Engineer: The target is the circadian clock protein KaiB from Actinomycetes: MTDYAFRLFVAGQSERSSAAESNLRALAETRLPGGYEMEVVDVVDRPGLAEEQRILATPTVVRLRPLPQLRVVGDLSDPPRVANALDLPGESQEFREEKEAGGA

The starting antibody Fv, numbered sequentially along each chain, is: VH: EVQLVQSGAEVKKPGESLKISCKGSGYNLTYSFVGWVRQMPGKGLEWMGDISPSISFTTYSEKFKVQVTISADKSISTAYLQWSSLKASDTAMYYCARETYSRIVDSYVPLAYWGQGTLVTVSS VL: DIVMTQTPLSLSVTPGQPASISCRSSQSLVDSYGETHLHWYLQKPGQSPQLLIYKASNRFSGVPDRFSGSGSGTDFTLKISRVEAEDVGVYYCSQDLELPITFGQGTKVEIK

Predicted structure:
């Protein structure tokens, strides 16, 4: 099982920052039932880090592991696009079956 | 000026424990992956594993996973490599190295800055 | 694990002459962004390794322009246009497309 780690850069404690964090957690819970690690970095509190790592827009998520590292900019509100851009595995069989049963 | 300063050379006997350190000077290691690389006498480079101190997220090479423990203390910008029971075959130079972000390629570059090395000698 | 194979393992060069070192990976080192995860290091005698070239062709800070890297996919080359005495040591290629990070066997460059 591959270990996943993410760093989410946000700017301030705004609704946009909270939504990005919530969207990322929801996606990771769905796609990574084996577990993940995640930290949130507020660029207001750590401007030197944001500059060093060239965070030009927020929110930005970096998949730190597995390699290679990947990035997505934006509020992360489109789960299929974010999952593809971060190369996350497909939805679990249990979750997919529940969705199909609930359709219509 | 970015410096990685490692603890000094060690002479140990088989069965003894050891913990060596790698400290960032002029750079806070907390948000960088810090890797450990072994070089046996006269041999090449072997990546042992790494750690992100900010979340204590550690990855090991399978070869070294049960042989060593990698840890960090982010409050003092220091990473560690530790053995519970040394063997003579652990005699080697051990380097720490950290990643950096390249503005040229907008991506992380691994093992970009290296410590001076810690020579560990294990003999009966 | 991705295997990195260097050739030659040893190289003796007249000062001022070019040198060329090859590195081959057991699989492509190109990621989904099109970036190539191949790096070159030099370990001078008695010193720590130092990064020379990252992402196949980018010289690291402070590295002279006589060093250049090229290649794609699985085949890579490091060139030194005119070897100087300070260039002696062991050169390693390395990949970080996936963990574990792996190195080539090293190429020892000497002045003859």
């Amino acid at each position: 099982m591959t270990d996943y780690a993410f760093r989410l850069f946000v700017a301030g404690q705004s609704e946009r920052s909270s939504a990005a964090e919530s969207n990322l957690r929801a996606l990771a819970e769905t796609r990574l039932p084996g577990g993940y690690e995640m930290e949130v970095v507020d660029v207001v509190d750590r401007p030197g880090l944001a500059e060093e790592q060239r965070i030009l827009a927020t929110p930005t998520v970096v998949r730190l592991r597995p390699l290679p590292q990947l990035r997505v900019v934006g509020d992360l509100s489109d789960p299929p696009r974010v999952a593809n851009a971060l190369d996350l595995p497909g939805e679990s069989q249990e979750f997919r079956e529940e969705k199909e049963a609930g359709g219509a | 000026e970015v410096q990685l300063v490692q603890s000094g050379a060690e002479v140990k006997k088989p069965g003894e424990s050891l913990k060596i350190s790698c400290k960032g000077s002029g750079y806070n290691l907390t948000y960088s992956f810090v890797g450990w690389v072994r070089q046996m006498p006269g041999k090449g480079l072997e990546w042992m594993g790494d750690i992100s101190p900010s979340i204590s997220f550690t990855t090991y090479s399978e070869k070294f996973k049960v042989q060593v423990t990698i840890s960090a203390d982010k409050s003092i910008s220091t990473a560690y490599l530790q053995w519970s029971s040394l063997k003579a075959s652990d005699t080697a130079m051990y380097y720490c190295a950290r990643e950096t972000y390249s503005r040229i390629v907008d991506s992380y570059v691994p093992l970009a800055y290296w410590g001076q090395g810690t020579l560990v000698t294990v003999s009966s | 694990d991705i295997v990195m194979t260097q050739t030659p393992l040893s190289l003796s060069v007249t000062p001022g002459q070019p040198a060329s070192i090859s590195c081959r990976s057991s699989q492509s080192l190109v990621d989904s962004y099109g970036e190539t995860h191949l790096h070159w290091y030099l370990q001078k005698p008695g010193q720590s390794p130092q990064l020379l070239i990252y992402k196949a062709s980018n010289r690291f800070s402070g590295v002279p322009d006589r060093f250049s890297g090229s290649g794609s996919g699985t085949d890579f080359t490091l060139k030194i246009s005119r070897v100087e005495a300070e260039d002696v040591g062991v050169y390693y290629c390395s990949q970080d497309l996936e963990l574990p990070i792996t190195f080539g066997q090293g190429t020892k460059v000497e002045i003859k």

Analyst: Every structure and binding outcome here is a prediction from a modelled interface, not a measurement.

Engineer: Is the VH S54Q mutant a weaker or stronger partner for KaiB?

Analyst: Weaker, the prediction says. In CDR-H2, the serine hydrogen-bonds to KaiB R7 and E39, whereas glutamine only rests against E39. Its polar end probably reaches too far to make those bonds.

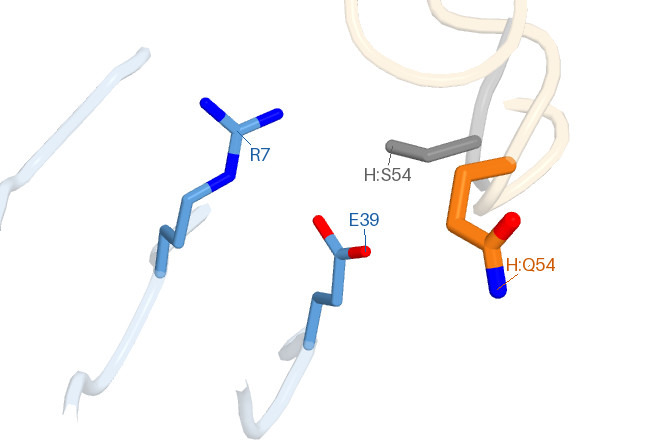
VH S54Q beside KaiB R7 and E39, with the old side chain gray, the new one orange and target residues blue. Throughout, dashed lines are the polar contacts of just the one model drawn; a bond that most other predictions lack is treated as absent in the text.

Engineer: Does VH S54I raise, lower or preserve binding?

Analyst: It lowers predicted binding sharply. The mutant has no reliable placement on KaiB, so its contacts are unknown. Isoleucine does lack the hydroxyl that serine offers KaiB R7 and E39, which may contribute.

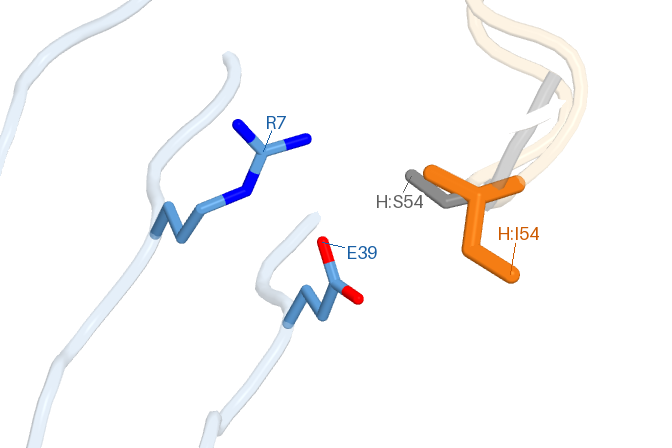
VH S54I beside KaiB R7 and E39.

Engineer: Is VL E35N an improvement or a regression over the running best?

Analyst: A predicted improvement, and it becomes the running best. The replacement removes a negative charge from CDR-L1, but neither glutamate nor asparagine keeps a consistent contact with KaiB, so the contacts don't explain the gain.

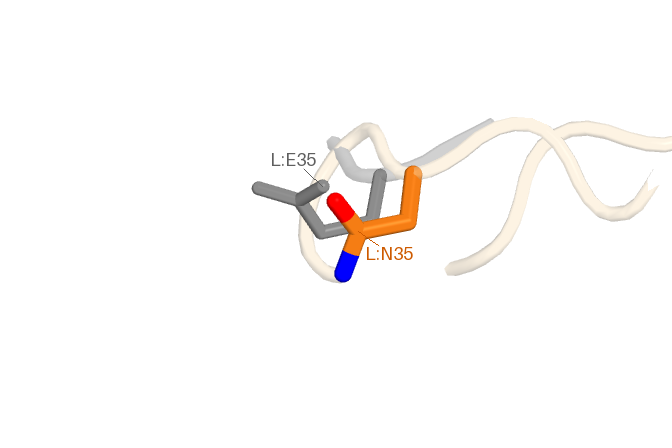
VL E35N, with no KaiB residue near enough to be drawn.

Engineer: With VL E35N carried forward, does VH D50Y make a weaker or stronger partner?

Analyst: A far weaker one, as modelled. This CDR-H2 aspartate forms a salt bridge with KaiB R65, and the mutant yields no trustworthy bound arrangement. Tyrosine removes the charge and adds bulk, and either could be responsible.

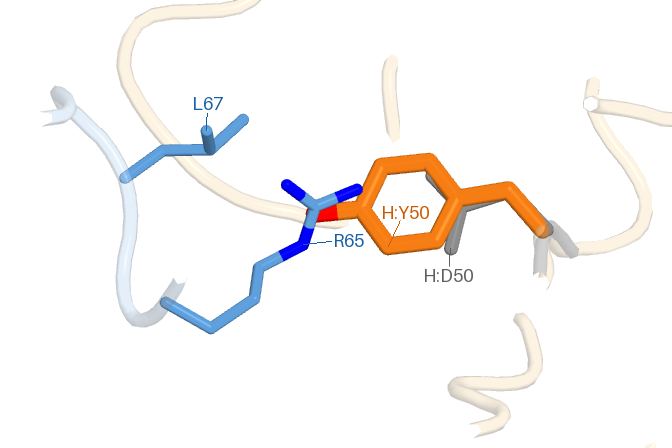
VH D50Y laid onto the earlier design's pose, with KaiB R65 and L67.

Engineer: Tell me whether VL L97Q raises, lowers or preserves binding.

Analyst: It is predicted to preserve it. The CDR-L3 leucine lies against KaiB P68, while glutamine only grazes L67 and P68. VH T59 gains a hydrogen bond to KaiB R65, which may offset the looser packing. The running best keeps leucine.

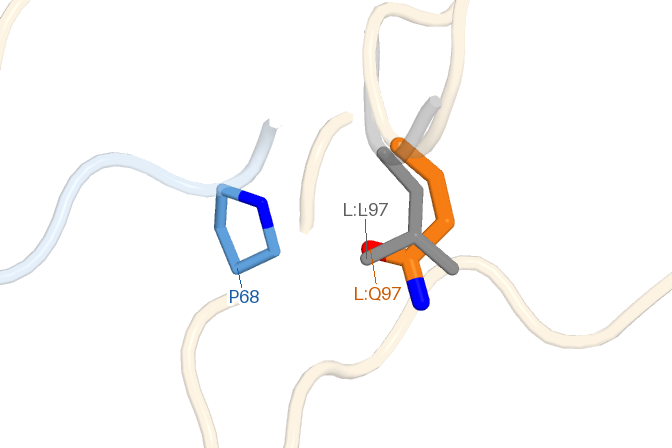
VL L97Q beside KaiB P68.

Engineer: In terms of binding, is VH F33W an improvement or a regression?

Analyst: A computed regression. Either ring at this CDR-H1 position sits against KaiB L64 and R65, but with tryptophan, VL L99 loses its contact with KaiB R65. The larger ring may disturb the fit where VH and VL meet that arginine.

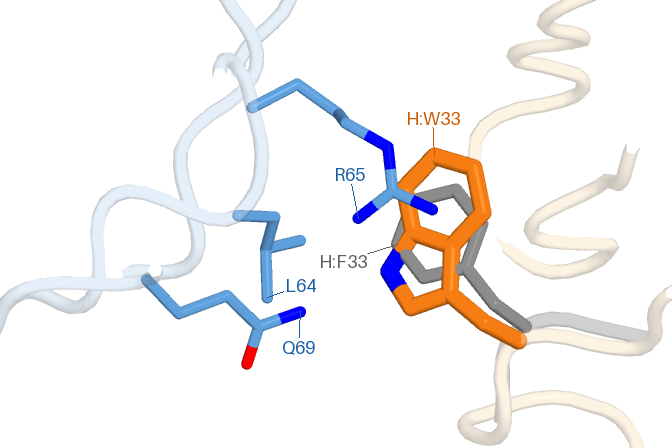
VH F33W beside KaiB L64, R65 and Q69.

Engineer: Is the VH Y101E mutant a weaker or stronger partner?

Analyst: It is expected to be weaker. The CDR-H3 tyrosine lies across KaiB Q53, R54 and R71, while glutamate merely brushes E52 and Q53. Hydrogen bonds from VH Y27 to KaiB E52 and from VH R103 to the KaiB E51 backbone also go, as does VH Y31's contact with KaiB E39. Despite its arginines, this patch seems to prefer a broad ring to an acid.

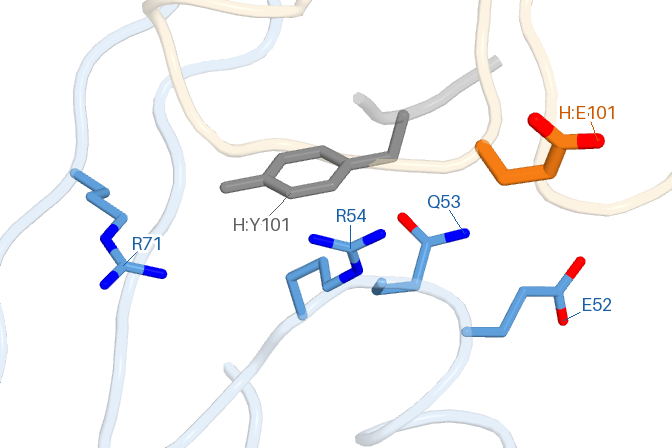
VH Y101E beside KaiB E52, Q53, R54 and R71.

Engineer: Does VH F33D raise, lower or preserve binding?

Analyst: It greatly lowers computed binding, and no dependable complex emerges. Aspartate presumably cannot replace the ring's packing against KaiB L64 and R65. Since tryptophan also falls short, both nonpolar surface and size seem to matter here.

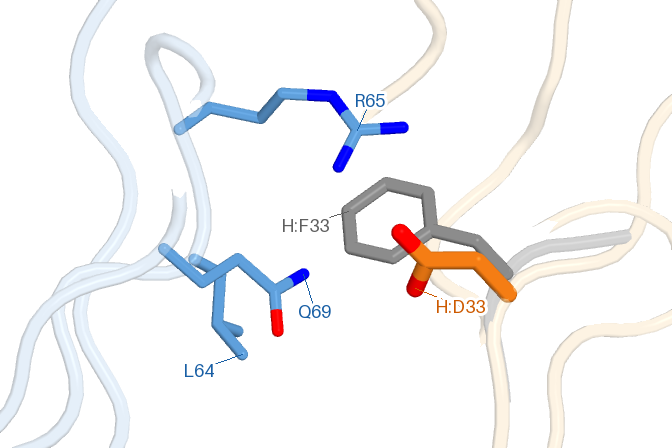
VH F33D laid onto the earlier design's pose, with KaiB L64, R65 and Q69.

Engineer: Is VL D31R a step up or down from the running best?

Analyst: Neither; it is predicted to perform on par, so aspartate stays. Both side chains meet KaiB P68 from CDR-L1, although with arginine, VL Y33 loses its packing against KaiB L70. The proline contact appears indifferent to the sign of the charge.

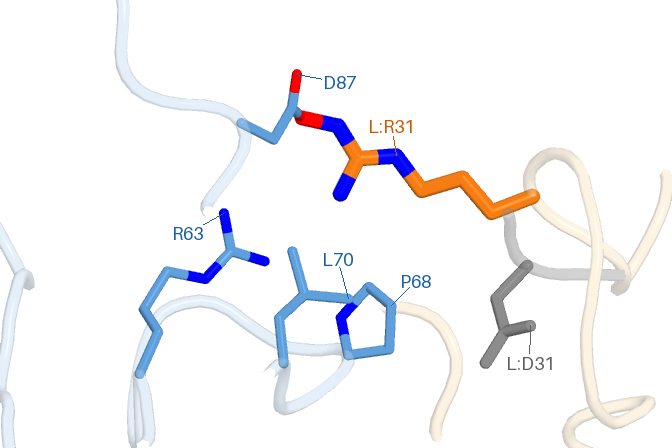
VL D31R beside KaiB R63, P68, L70 and D87.

Engineer: Does VH Y31K give a weaker or stronger partner?

Analyst: A much weaker one, by prediction. This CDR-H1 tyrosine nestles among KaiB R7, E39, V41, R46 and L49 and hydrogen-bonds to R46. Lysine keeps only the L49 contact and the backbone hydrogen bond to R7. VH Y27 also loses its bond to KaiB E52, and VH D106 its contact with KaiB R54. A slim, positive side chain is probably a poor substitute for a ring beside arginines.

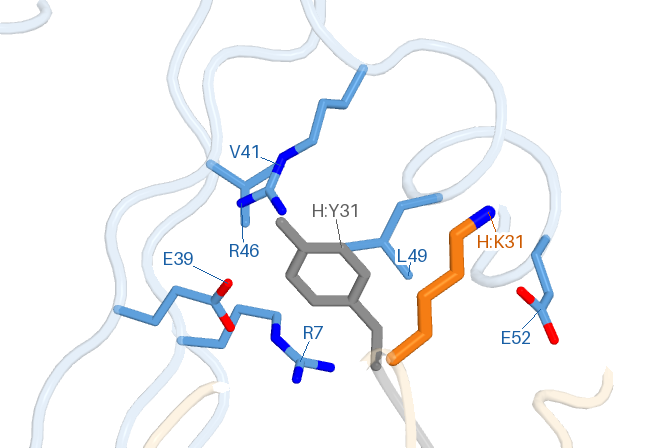
VH Y31K beside KaiB R7, E39, V41, R46, L49 and E52.

Engineer: With VL E35N now present, does VH S54I raise, lower or preserve binding?

Analyst: It again lowers predicted binding steeply. Here isoleucine leans on KaiB E39 without serine's hydrogen bonds to R7 and E39. VH R103 loses hydrogen bonds to KaiB E51 and R54, and VH D106 loses contact with KaiB R54. New contacts from VH T59 to KaiB R65 and VH Y108 to KaiB L64 evidently don't compensate. Taken with glutamine, this suggests the site needs something both small and polar.

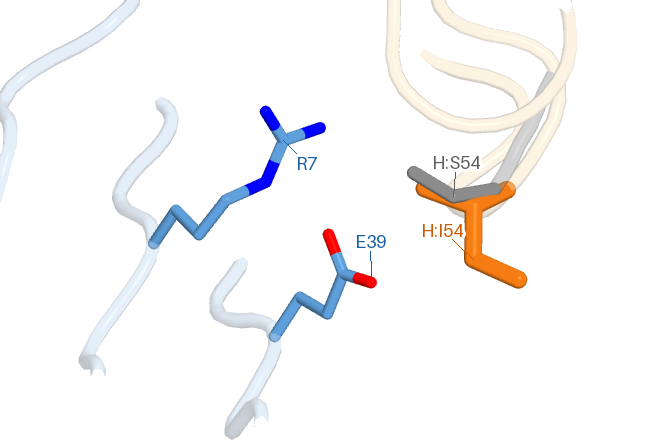
VH S54I beside KaiB R7 and E39.

Engineer: Is VH E99Y an improvement or a regression?

Analyst: A modelled regression. The CDR-H3 glutamate hardly reaches KaiB Q69, while tyrosine hydrogen-bonds to KaiB R65. VH T59 also bonds to that arginine, and VH Y108 gains packing against KaiB V62. These added contacts leave the decline unexplained.

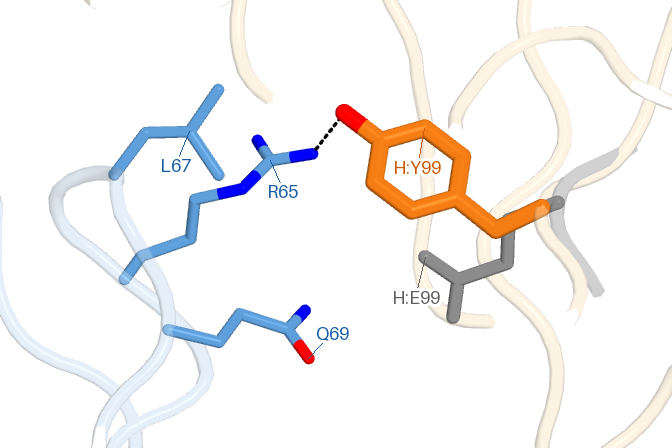
VH E99Y beside KaiB R65, L67 and Q69.

Engineer: Is the VH D50S mutant a weaker or stronger partner?

Analyst: Far weaker in the prediction, with no credible placement on KaiB. Small serine fares badly just as bulky tyrosine does, which points to the lost salt bridge with KaiB R65 as the likely common cause.

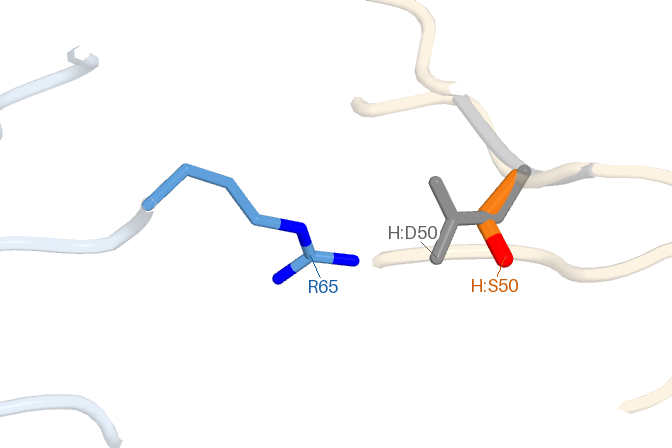
VH D50S laid onto the earlier design's pose, with KaiB R65.

Engineer: Does VH S52L raise, lower or preserve binding?

Analyst: It raises predicted binding and joins VL E35N in the running best. The CDR-H2 serine only skims KaiB R7, while leucine lightly touches E39 and L64 as well. VH T59 gains a hydrogen bond to KaiB R65 and VH Y108 to KaiB R7, though VH R103 loses its backbone bond to KaiB R54. Leucine may fill spare room and help other side chains settle.

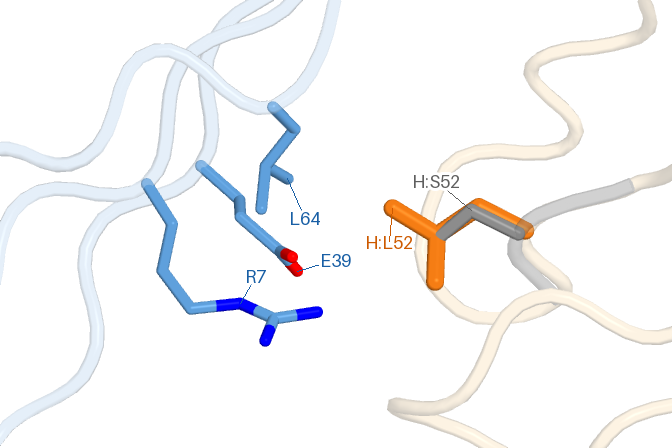
VH S52L beside KaiB R7, E39 and L64.

Engineer: Is VH D106N an improvement or a regression over that running best?

Analyst: Neither; its computed binding is about level, and aspartate stays. The CDR-H3 salt bridge to KaiB R54 fades to a glancing contact, and VH Y101 loses its hydrogen bond to KaiB R71. This charge pair seems much less important than the one at VH D50.

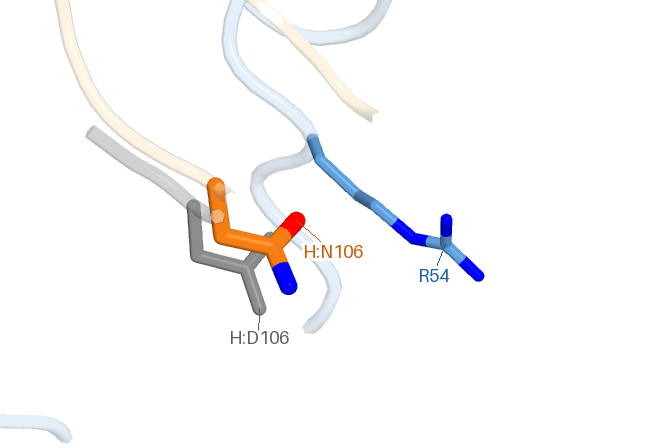
VH D106N beside KaiB R54.

Engineer: Does VH R103A make a weaker or stronger partner?

Analyst: Apparently neither, going by the prediction, so it isn't carried forward. Alanine still sits against KaiB R54, suggesting that the long CDR-H3 arginine adds little. VH Y101 loses its packing and hydrogen bond with KaiB R71 at no evident cost.

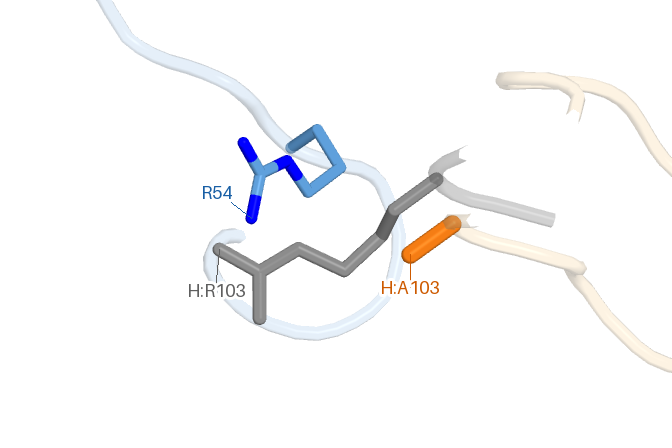
VH R103A beside KaiB R54.

Engineer: Tell me whether VL D96F raises, lowers or preserves binding.

Analyst: It preserves modelled binding, and the running best stands. Aspartate and phenylalanine alike make only faint contact with KaiB L67 from CDR-L3, so the ring seems to find little to grip. VH Y101 loses its hold on KaiB R71, and VH Y108 its hydrogen bond to KaiB R7.

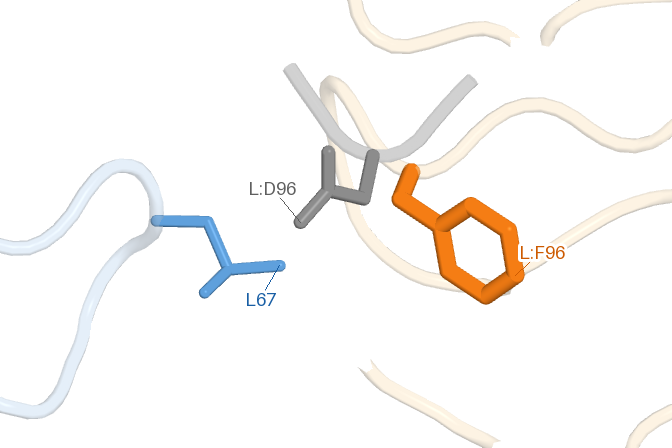
VL D96F beside KaiB L67.

Engineer: Which design ranks best overall?

Analyst: VL E35N+VH S52L, which has a confidently modelled interface and is predicted to bind far better than the start. Its sequence is: VH: EVQLVQSGAEVKKPGESLKISCKGSGYNLTYSFVGWVRQMPGKGLEWMGDILPSISFTTYSEKFKVQVTISADKSISTAYLQWSSLKASDTAMYYCARETYSRIVDSYVPLAYWGQGTLVTVSS VL: DIVMTQTPLSLSVTPGQPASISCRSSQSLVDSYGNTHLHWYLQKPGQSPQLLIYKASNRFSGVPDRFSGSGSGTDFTLKISRVEAEDVGVYYCSQDLELPITFGQGTKVEIK

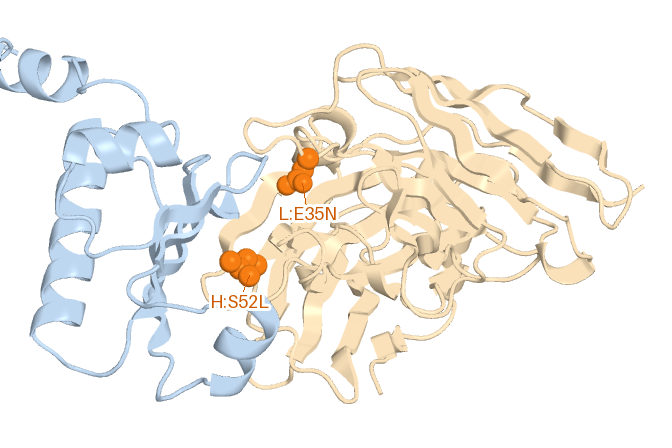
The whole final complex, with KaiB pale blue, the Fv pale orange, and the VL E35N and VH S52L side chains as orange spheres.

Engineer: What does KaiB want from a binder?

Analyst: The predictions favor an interface carried mainly by VH. They call for an acid at VH 50 to pair with KaiB R65, and a small hydrogen-bonding serine at VH 54 beside KaiB E39. They also favor aromatic rings: tyrosine at VH 31 against KaiB R7, V41, R46 and L49, phenylalanine at VH 33 against KaiB L64 and R65, and tyrosine at VH 101 across KaiB Q53 and R54.

Leucine at VH 52 and asparagine at VL 35 are preferred too, the latter for no visible reason. VH 103 and 106 and VL 31, 96 and 97 each tolerate the one replacement tried. The predictions argue against removing the VH D50 charge, enlarging VH S54 or VH F33, putting tyrosine at VH 99, and trading the rings at VH 31, 33 or 101 for charged side chains, even when KaiB offers an opposite charge nearby.